# Tuning an antibody Fv against a HicA family toxin

The target was a bacterial addiction module toxin of the HicA family: MHKLKPLKPEKIVGALKKLGFTLVRQSGSHAVYRHSDGRWTTVSIHKGKDVSKGVLRKILKDVGLNMEGFKKYL

The starting Fv, numbered sequentially along each chain, was: VH: EVQLVESGGGLVQPGGSLRLSCAASGFTISDYEMHWVRQAPGKGLEWVASINPEEGITSYADSVKGRFTISADTSKNTAYLQMNSLRAEDTAVYYCARGGQKGVPKAGGFVYWGQGTLVTVSS VL: DIQMTQSPSSLSASVGDRVTITCRASQSISNFLAWYQQKPGKAPKLLIYSASSLQSGVPSRFSGSRSGTDFTLTISSLQPEDFATYYCQQSKRDPLTFGQGTKVEIK

The predicted pose of the binder on its target:
């Protein structure tokens, strides 16, 4: 069993797109992603930085998945 | 019971300002995107502005950019639309509507709307 | 910006008729499409979201479908309470945009 390494924002965005989320607006480094069923999440895109574990946990909660479920879309 | 109540509409001269309020009850405004949609007399619906509660991320229709500002006050559970430099074409009924939330899938459209508040911009 | 072209602008129909209203998006919006009903002096009411999902409490005579960028609202058997104006709306990207509306009138 291996701990999940920090992820680049583009990996998170790729997974969100596979889950049916689309970029609807962006303000600076902060983007809003929306699903057609009304769910949304935000992603902080900081050039050259991995997404922190705390931000990842927030995103997982927002999309209704645990890490094992989310890995299938990475 | 979810309710949205708009207020602050009225008659104003071109170039004037108004602030619309959308008082929410039955839910916590900071959990949802909030939207303003307007309808000119006898015309269709036009989206005006949205605010996402995380970091206050906003967006606006081109017709109102630079003149209108959407905001929210969580302590009052109220969204606002500050309207500056008003023009005759801004004459409309202004609705607020509750948008999406995190977590559990819900309806992907605007289920809850206020009753609307009329803004008339005329000399 | 994504434009929504709705047709027809108006139609006349009798109770019991099958009514079809269409919206075309100027670019792909996937299933990010909602339909609303509006009666005079009232706020819009959500009927369909995600192109084809029926909102809770909406009668099953309403249905939505998608073919590419073409979207259809169908009322299988028009009822007296269905005389109203109908709008489509895309939510794929800001700015959110509505079709110009379709007024459904008696006869």
């Amino acid at each position: 069993m291996h701990k999940l390494k920090p992820l680049k924002p583009e990996k998170i965005v790729g997974a969100l797109k596979k889950l049916g989320f689309t970029l609807v607006r962006q303000s600076g480094s902060h983007a809003v992603y929306r699903h057609s069923d009304g769910r949304w999440t935000t992603v902080s895109i900081h050039k050259g930085k991995d997404v922190s574990k705390g931000v990842l946990r927030k995103i997982l909660k927002d999309v209704g998945l645990n890490m094992e479920g989310f890995k299938k879309y990475l | 019971e979810v309710q949205l109540v708009e207020s602050g509409g009225g008659l104003v001269q071109p170039g004037g300002s108004l602030r619309l309020s959308c008082a929410a009850s039955g839910f916590t405004i900071s959990d949802y995107e909030m939207h303003w949609v307007r309808q000119a007399p006898g015309k269709g619906l036009e989206w005006v502005a949205s605010i996402n509660p995380e970091e206050g991320i906003t967006s606006y229709a081109d017709s109102v950019k630079g003149r209108f500002t959407i905001s929210a006050d969580t302590s009052k559970n109220t969204a606002y639309l500050q309207m500056n430099s008003l023009r005759a074409e801004d004459t409309a009924v202004y609705y607020c509507a509750r948008g999406g939330q995190k977590g559990v899938p819900k309806a992907g459209g605007f289920v809850y709307w206020g009753q609307g508040t009329l803004v008339t911009v005329s000399s | 910006d994504i434009q929504m072209t709705q047709s027809p602008s108006s139609l006349s129909a009798s109770v019991g008729d099958r009514v079809t209203i269409t919206c075309r998006a100027s670019q792909s919006i996937s299933n990010f499409l909602a339909w609303y009903q509006q009666k005079p002096g009232k706020a819009p009411k959500l009927l369909i979201y995600s192109a084809s999902s029926l909102q809770s409490g909406v009668p099953s005579r309403f249905s939505g479908s998608r073919s590419g960028t073409d979207f259809t609202l169908t009322i299988s058997s028009l009822q007296p309470e269905d005389f109203a104006t109908y709008y489509c709306q895309q939510s794929k990207r800001d700015p959110l945009t509505f079709g110009q509306g379709t007024k459904v009138e008696i006869k």

All structures and binding outcomes here were computed, not measured.

## 1. VL Y49R

With VL Y49R, the complex was predicted to form less readily. The framework tyrosine had only grazed the target's Ser36, but arginine found no lasting partner. Such a small loss of contact did not fully explain the decline.

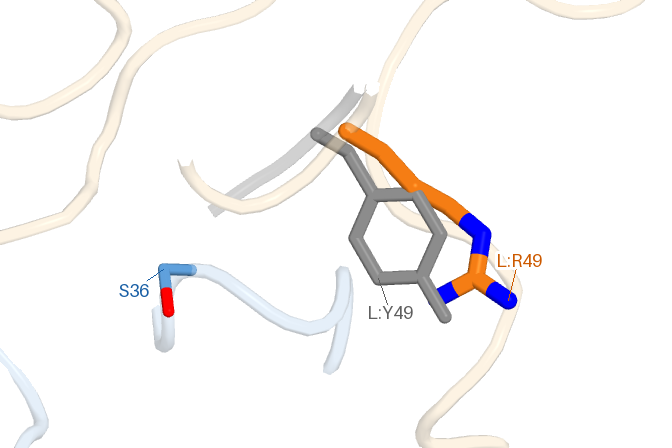
VL Y49R beside Ser36, with the old side chain gray, the new one orange and target residues blue. Here and below, any dashes link polar atoms that lie close in one sampled model; some don't hold up in repeat predictions, and the text doesn't count them.

## 2. VL S91G

Following VL S91G, predicted binding was essentially unaltered. This CDR-L3 position hydrogen-bonded to the target's Arg34 through its backbone, which glycine did too, so the serine hydroxyl seemed dispensable. The baseline kept serine.

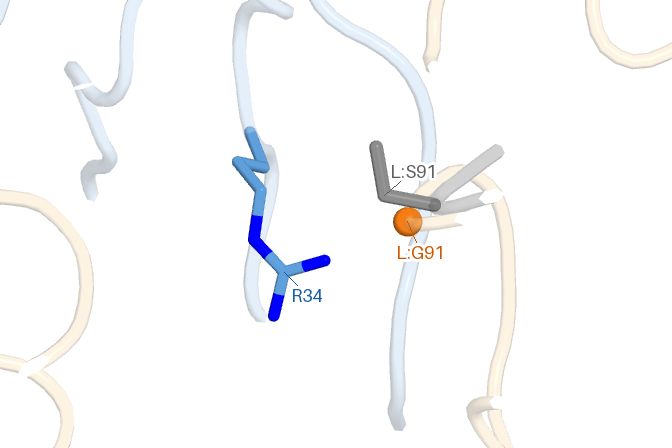
VL S91G and target Arg34.

## 3. VH I57Q

VH I57Q seemed to hurt predicted binding badly. In CDR-H2, isoleucine had rested against the target's Arg25, His30 and Val32, whereas the glutamine candidate could not be placed reliably. That patch probably suited a branched hydrophobic side chain better than a flexible polar one.

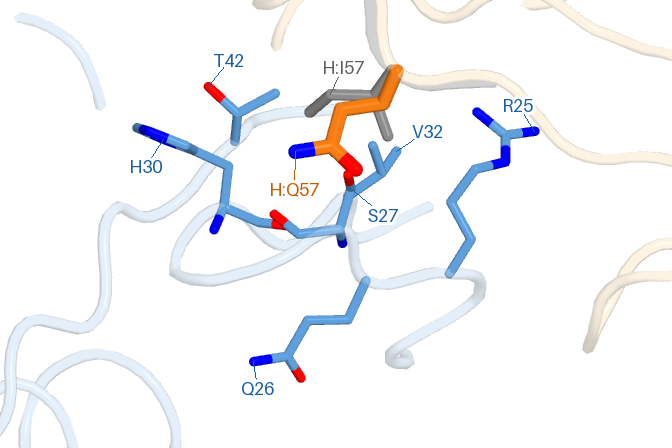
VH I57Q overlaid on the earlier pose, near target Arg25, His30 and Val32.

## 4. VL D94E

VL D94E, within CDR-L3, disfavored binding in the model. Glutamate kept the salt bridge to the target's Arg25 and added another to Arg34, but lost aspartate's packing and backbone hydrogen bond with Val24. VL Ser91 also let go of Arg34. New hydrogen bonds from VH Ser50 and Glu55 evidently did not compensate, suggesting that the longer acid disturbed the loop's fit.

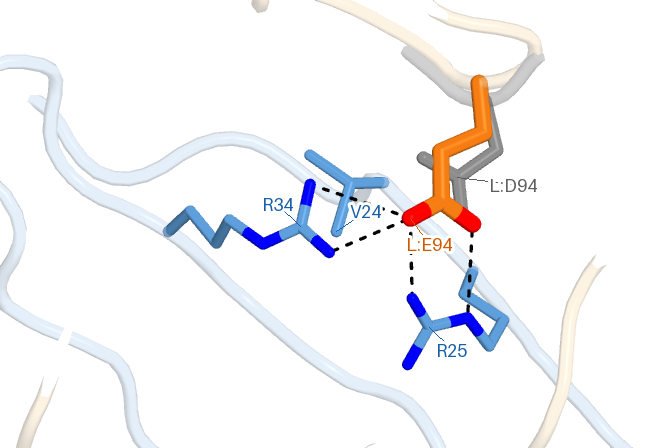
VL D94E with target Val24, Arg25 and Arg34.

## 5. VL N31H

Carrying VL N31H, the binder was impaired in predicted binding relative to the baseline. The CDR-L1 asparagine had hydrogen-bonded to the target's Ser36. Histidine's bulkier ring may have been unable to reproduce that bond, though its modelled placement was too uncertain to tell.

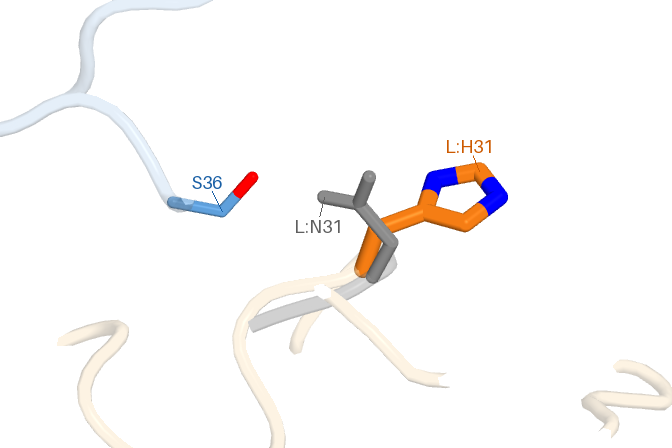
VL N31H next to target Ser36.

## 6. VH N52E/Q101R

For the VH N52E/Q101R candidate, predicted affinity improved, making it the new baseline. In CDR-H2, position 52 shifted its packing from the target's Val32 and Trp40 to Trp40 and Thr42. In CDR-H3, Arg101 kept glutamine's backbone bond to Gly38 but lost the one to Trp40. VH Glu55 gained a hydrogen bond to His30, which may have helped, but neither substitution could be credited alone.

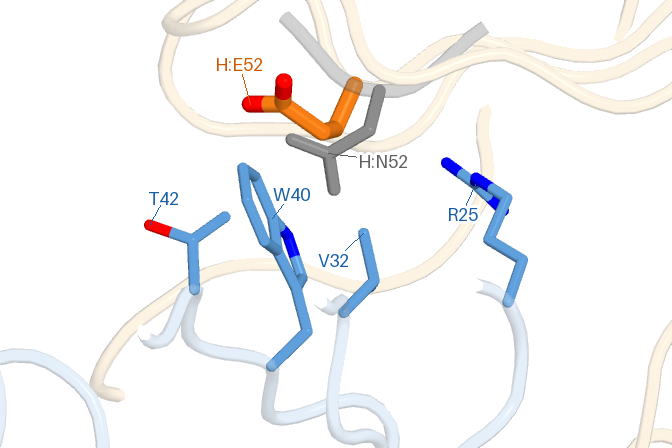
VH N52E among target Arg25, Val32, Trp40 and Thr42.

## 7. VH E55R/VL S91N

With VH E55R/VL S91N, the complex was expected to form far less readily. Glu55 in CDR-H2 had hydrogen-bonded to the target's His30 and Thr42, while arginine merely lay against them. VL Asn91 preserved the backbone bond to Arg34. Reversing a charge near this basic surface was the likelier culprit, although the substitutions were not separated.

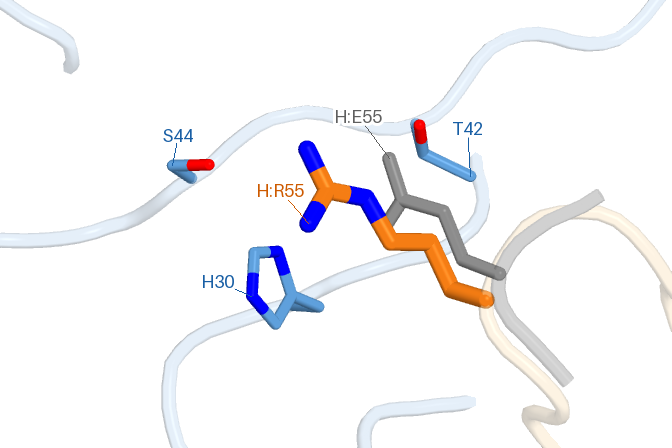
VH E55R with target His30, Thr42 and Ser44.

## 8. VL F32L

Following VL F32L, computed binding was sharply reduced. The CDR-L1 phenylalanine had spanned the target's Thr22, Arg34, His35 and Ser36, but leucine reached only Ser36. VH contacts also rearranged, with new hydrogen bonds to Arg25 and Trp40 but losses including the salt bridge from VH Lys102 to Asp62. The broad ring apparently helped seat the whole Fv.

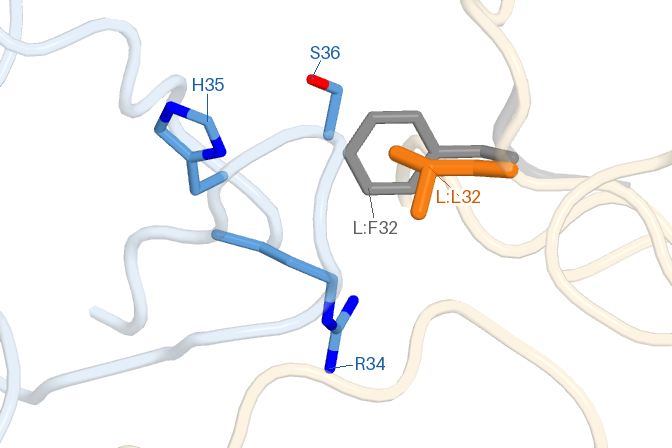
VL F32L near target Arg34, His35 and Ser36, with the old binder overlaid on the new pose.

## 9. VL L96Y

VL L96Y appeared very damaging to predicted binding, leaving no dependable model of the complex. The CDR-L3 leucine had only brushed the target's Arg34, so lost contact explained little. Tyrosine may have crowded this position, which typically lies near the junction of VH and VL.

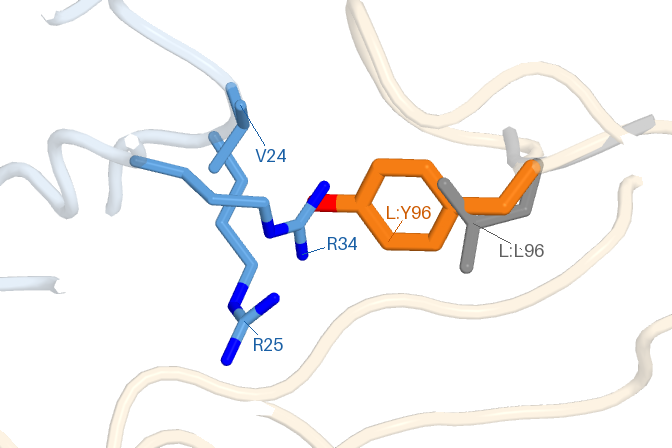
VL L96Y overlaid on the earlier pose, near target Val24, Arg25 and Arg34.

## 10. VL Y49W/L96F

VL Y49W/L96F strongly disfavored modelled binding, and the candidate's orientation was uncertain. In this baseline, Tyr49 lay against the target's Asp37, while Leu96 skimmed Arg34. Another aromatic at position 96 fit the crowding explanation, but the larger tryptophan could also have been responsible.

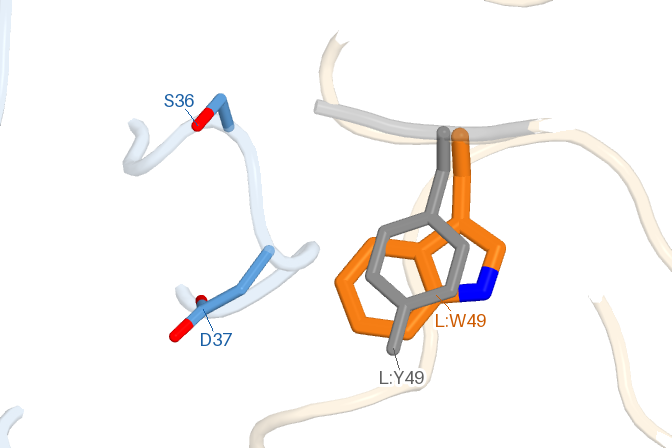
VL Y49W beside target Ser36 and Asp37.

## 11. VH D31E/VL D94F

Carrying VH D31E/VL D94F, the binder fell far below the baseline in predicted binding and had no trustworthy placement. VH Asp31 in CDR-H1 had bonded to the target's Trp40 through its backbone. VL Asp94 had made a backbone bond to Val24 and salt bridges to Arg25 and Arg34. Phenylalanine could not pair with those charges, a plausible cause, though D31E's share remained unknown.

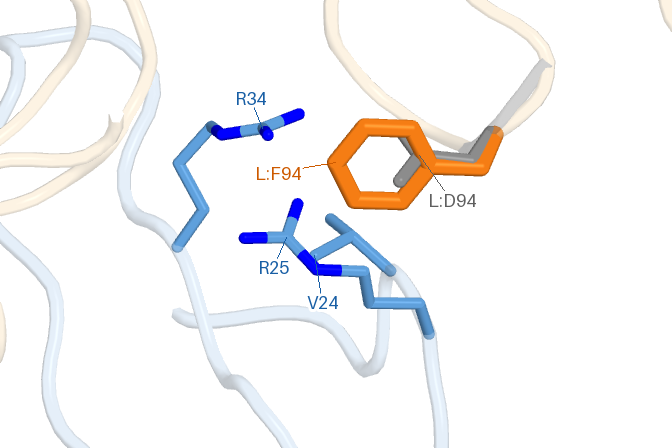
VL D94F overlaid on the earlier pose, with target Val24, Arg25 and Arg34.

## 12. VL S91Y

For the VL S91Y candidate, computed affinity rose, and it became the baseline. Tyrosine retained the backbone bond to the target's Arg34, while also packing against Ser36 and hydrogen-bonding to its backbone. That extra reach, unavailable to serine or glycine, apparently outweighed the loss of VL Asp94's salt bridge to Arg34.

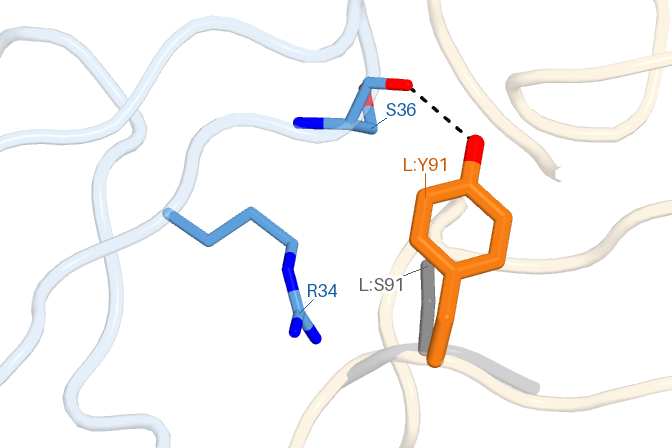
VL S91Y with target Arg34 and Ser36.

## 13. VH E52T

With VH E52T, the complex was predicted to form more readily, so threonine was carried forward. It stayed against the target's Trp40 but gave up Thr42. VH Glu55 moved onto Trp40 and lost its His30 bond, while VH Glu54 left both its salt bridge with Lys58 and its unfavorable proximity to Asp62. A smaller, neutral residue perhaps let this acidic loop settle better.

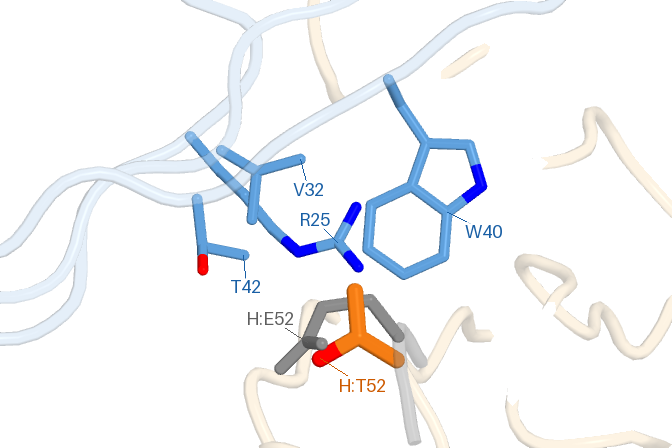
VH E52T among target Arg25, Val32, Trp40 and Thr42.

## 14. VH Y32H

Following VH Y32H, predicted binding was about the same, and the baseline kept tyrosine. Either ring in this CDR-H1 position made only glancing contact with the target's Trp40. Added contacts from VH Asp31 to Trp40 and VH Thr52 to Val32 brought no evident benefit.

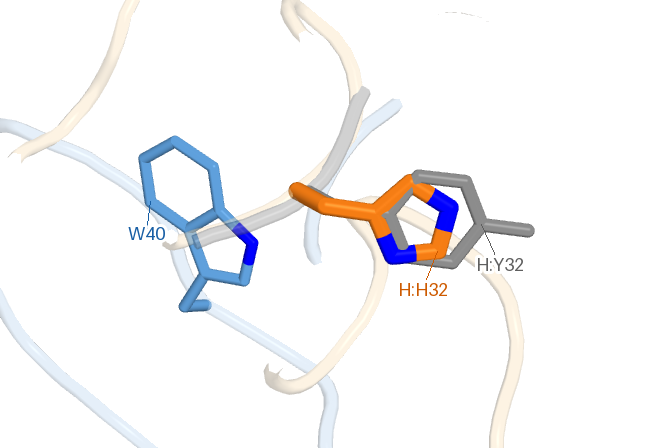
VH Y32H beside target Trp40.

## 15. VH E33I

VH E33I seemed to hurt predicted binding severely, and no convincing complex emerged. The CDR-H1 glutamate had formed salt bridges with the target's Arg25 and Arg34 while resting against Trp40. Isoleucine offered no negative charge, probably leaving those arginines poorly compensated.

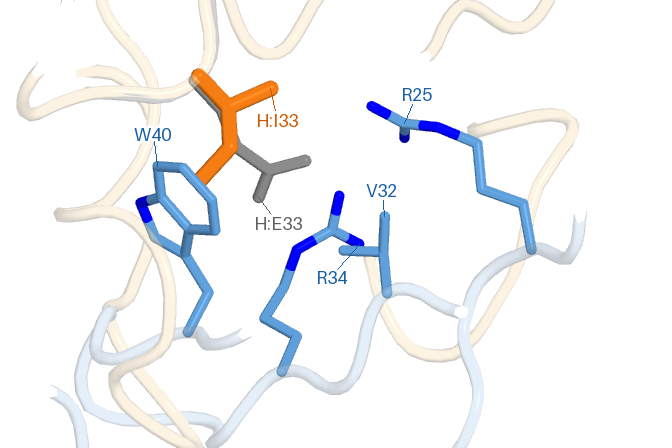
VH E33I overlaid on the earlier pose, near target Arg25, Val32, Arg34 and Trp40.

## The resulting design and the target's preferences

The best design carried VH N52T/Q101R and VL S91Y, and was predicted to bind far better than the start, with a confidently modelled interface: VH: EVQLVESGGGLVQPGGSLRLSCAASGFTISDYEMHWVRQAPGKGLEWVASITPEEGITSYADSVKGRFTISADTSKNTAYLQMNSLRAEDTAVYYCARGGRKGVPKAGGFVYWGQGTLVTVSS VL: DIQMTQSPSSLSASVGDRVTITCRASQSISNFLAWYQQKPGKAPKLLIYSASSLQSGVPSRFSGSRSGTDFTLTISSLQPEDFATYYCQQYKRDPLTFGQGTKVEIK

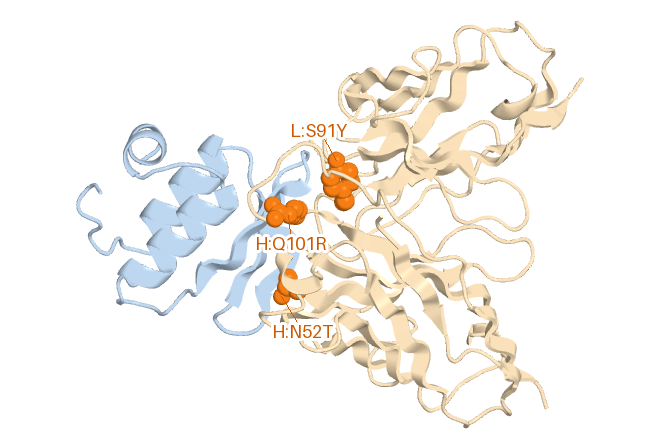
The final complex, with the target pale blue, the binder pale orange and the substituted side chains as orange spheres.

The predictions favored acids facing the target's strand arginines: VH Glu33 for Arg25 and Arg34, and the short VL Asp94 for Arg25 and the neighboring Val24 backbone. In CDR-H2, they favored hydrophobic VH Ile57 against Arg25, His30 and Val32, and compact VH Thr52 against Trp40. VH Glu55, finally paired with Lys58, also looked worth keeping.

Around the target's Ser36, the models preferred aromatic VL Phe32 and Tyr91, with VL Tyr49 against Asp37. CDR-H3 held Asp37, Gly38, Trp40 and Asp62 largely through backbone hydrogen bonds, so its shape probably mattered.

The changes the predictions argued against were removing the arginine-facing acids, lengthening VL Asp94, making VH Ile57 polar, shrinking VL Phe32, putting histidine at VL 31 or arginine at VL 49, and placing an aromatic at VL 96.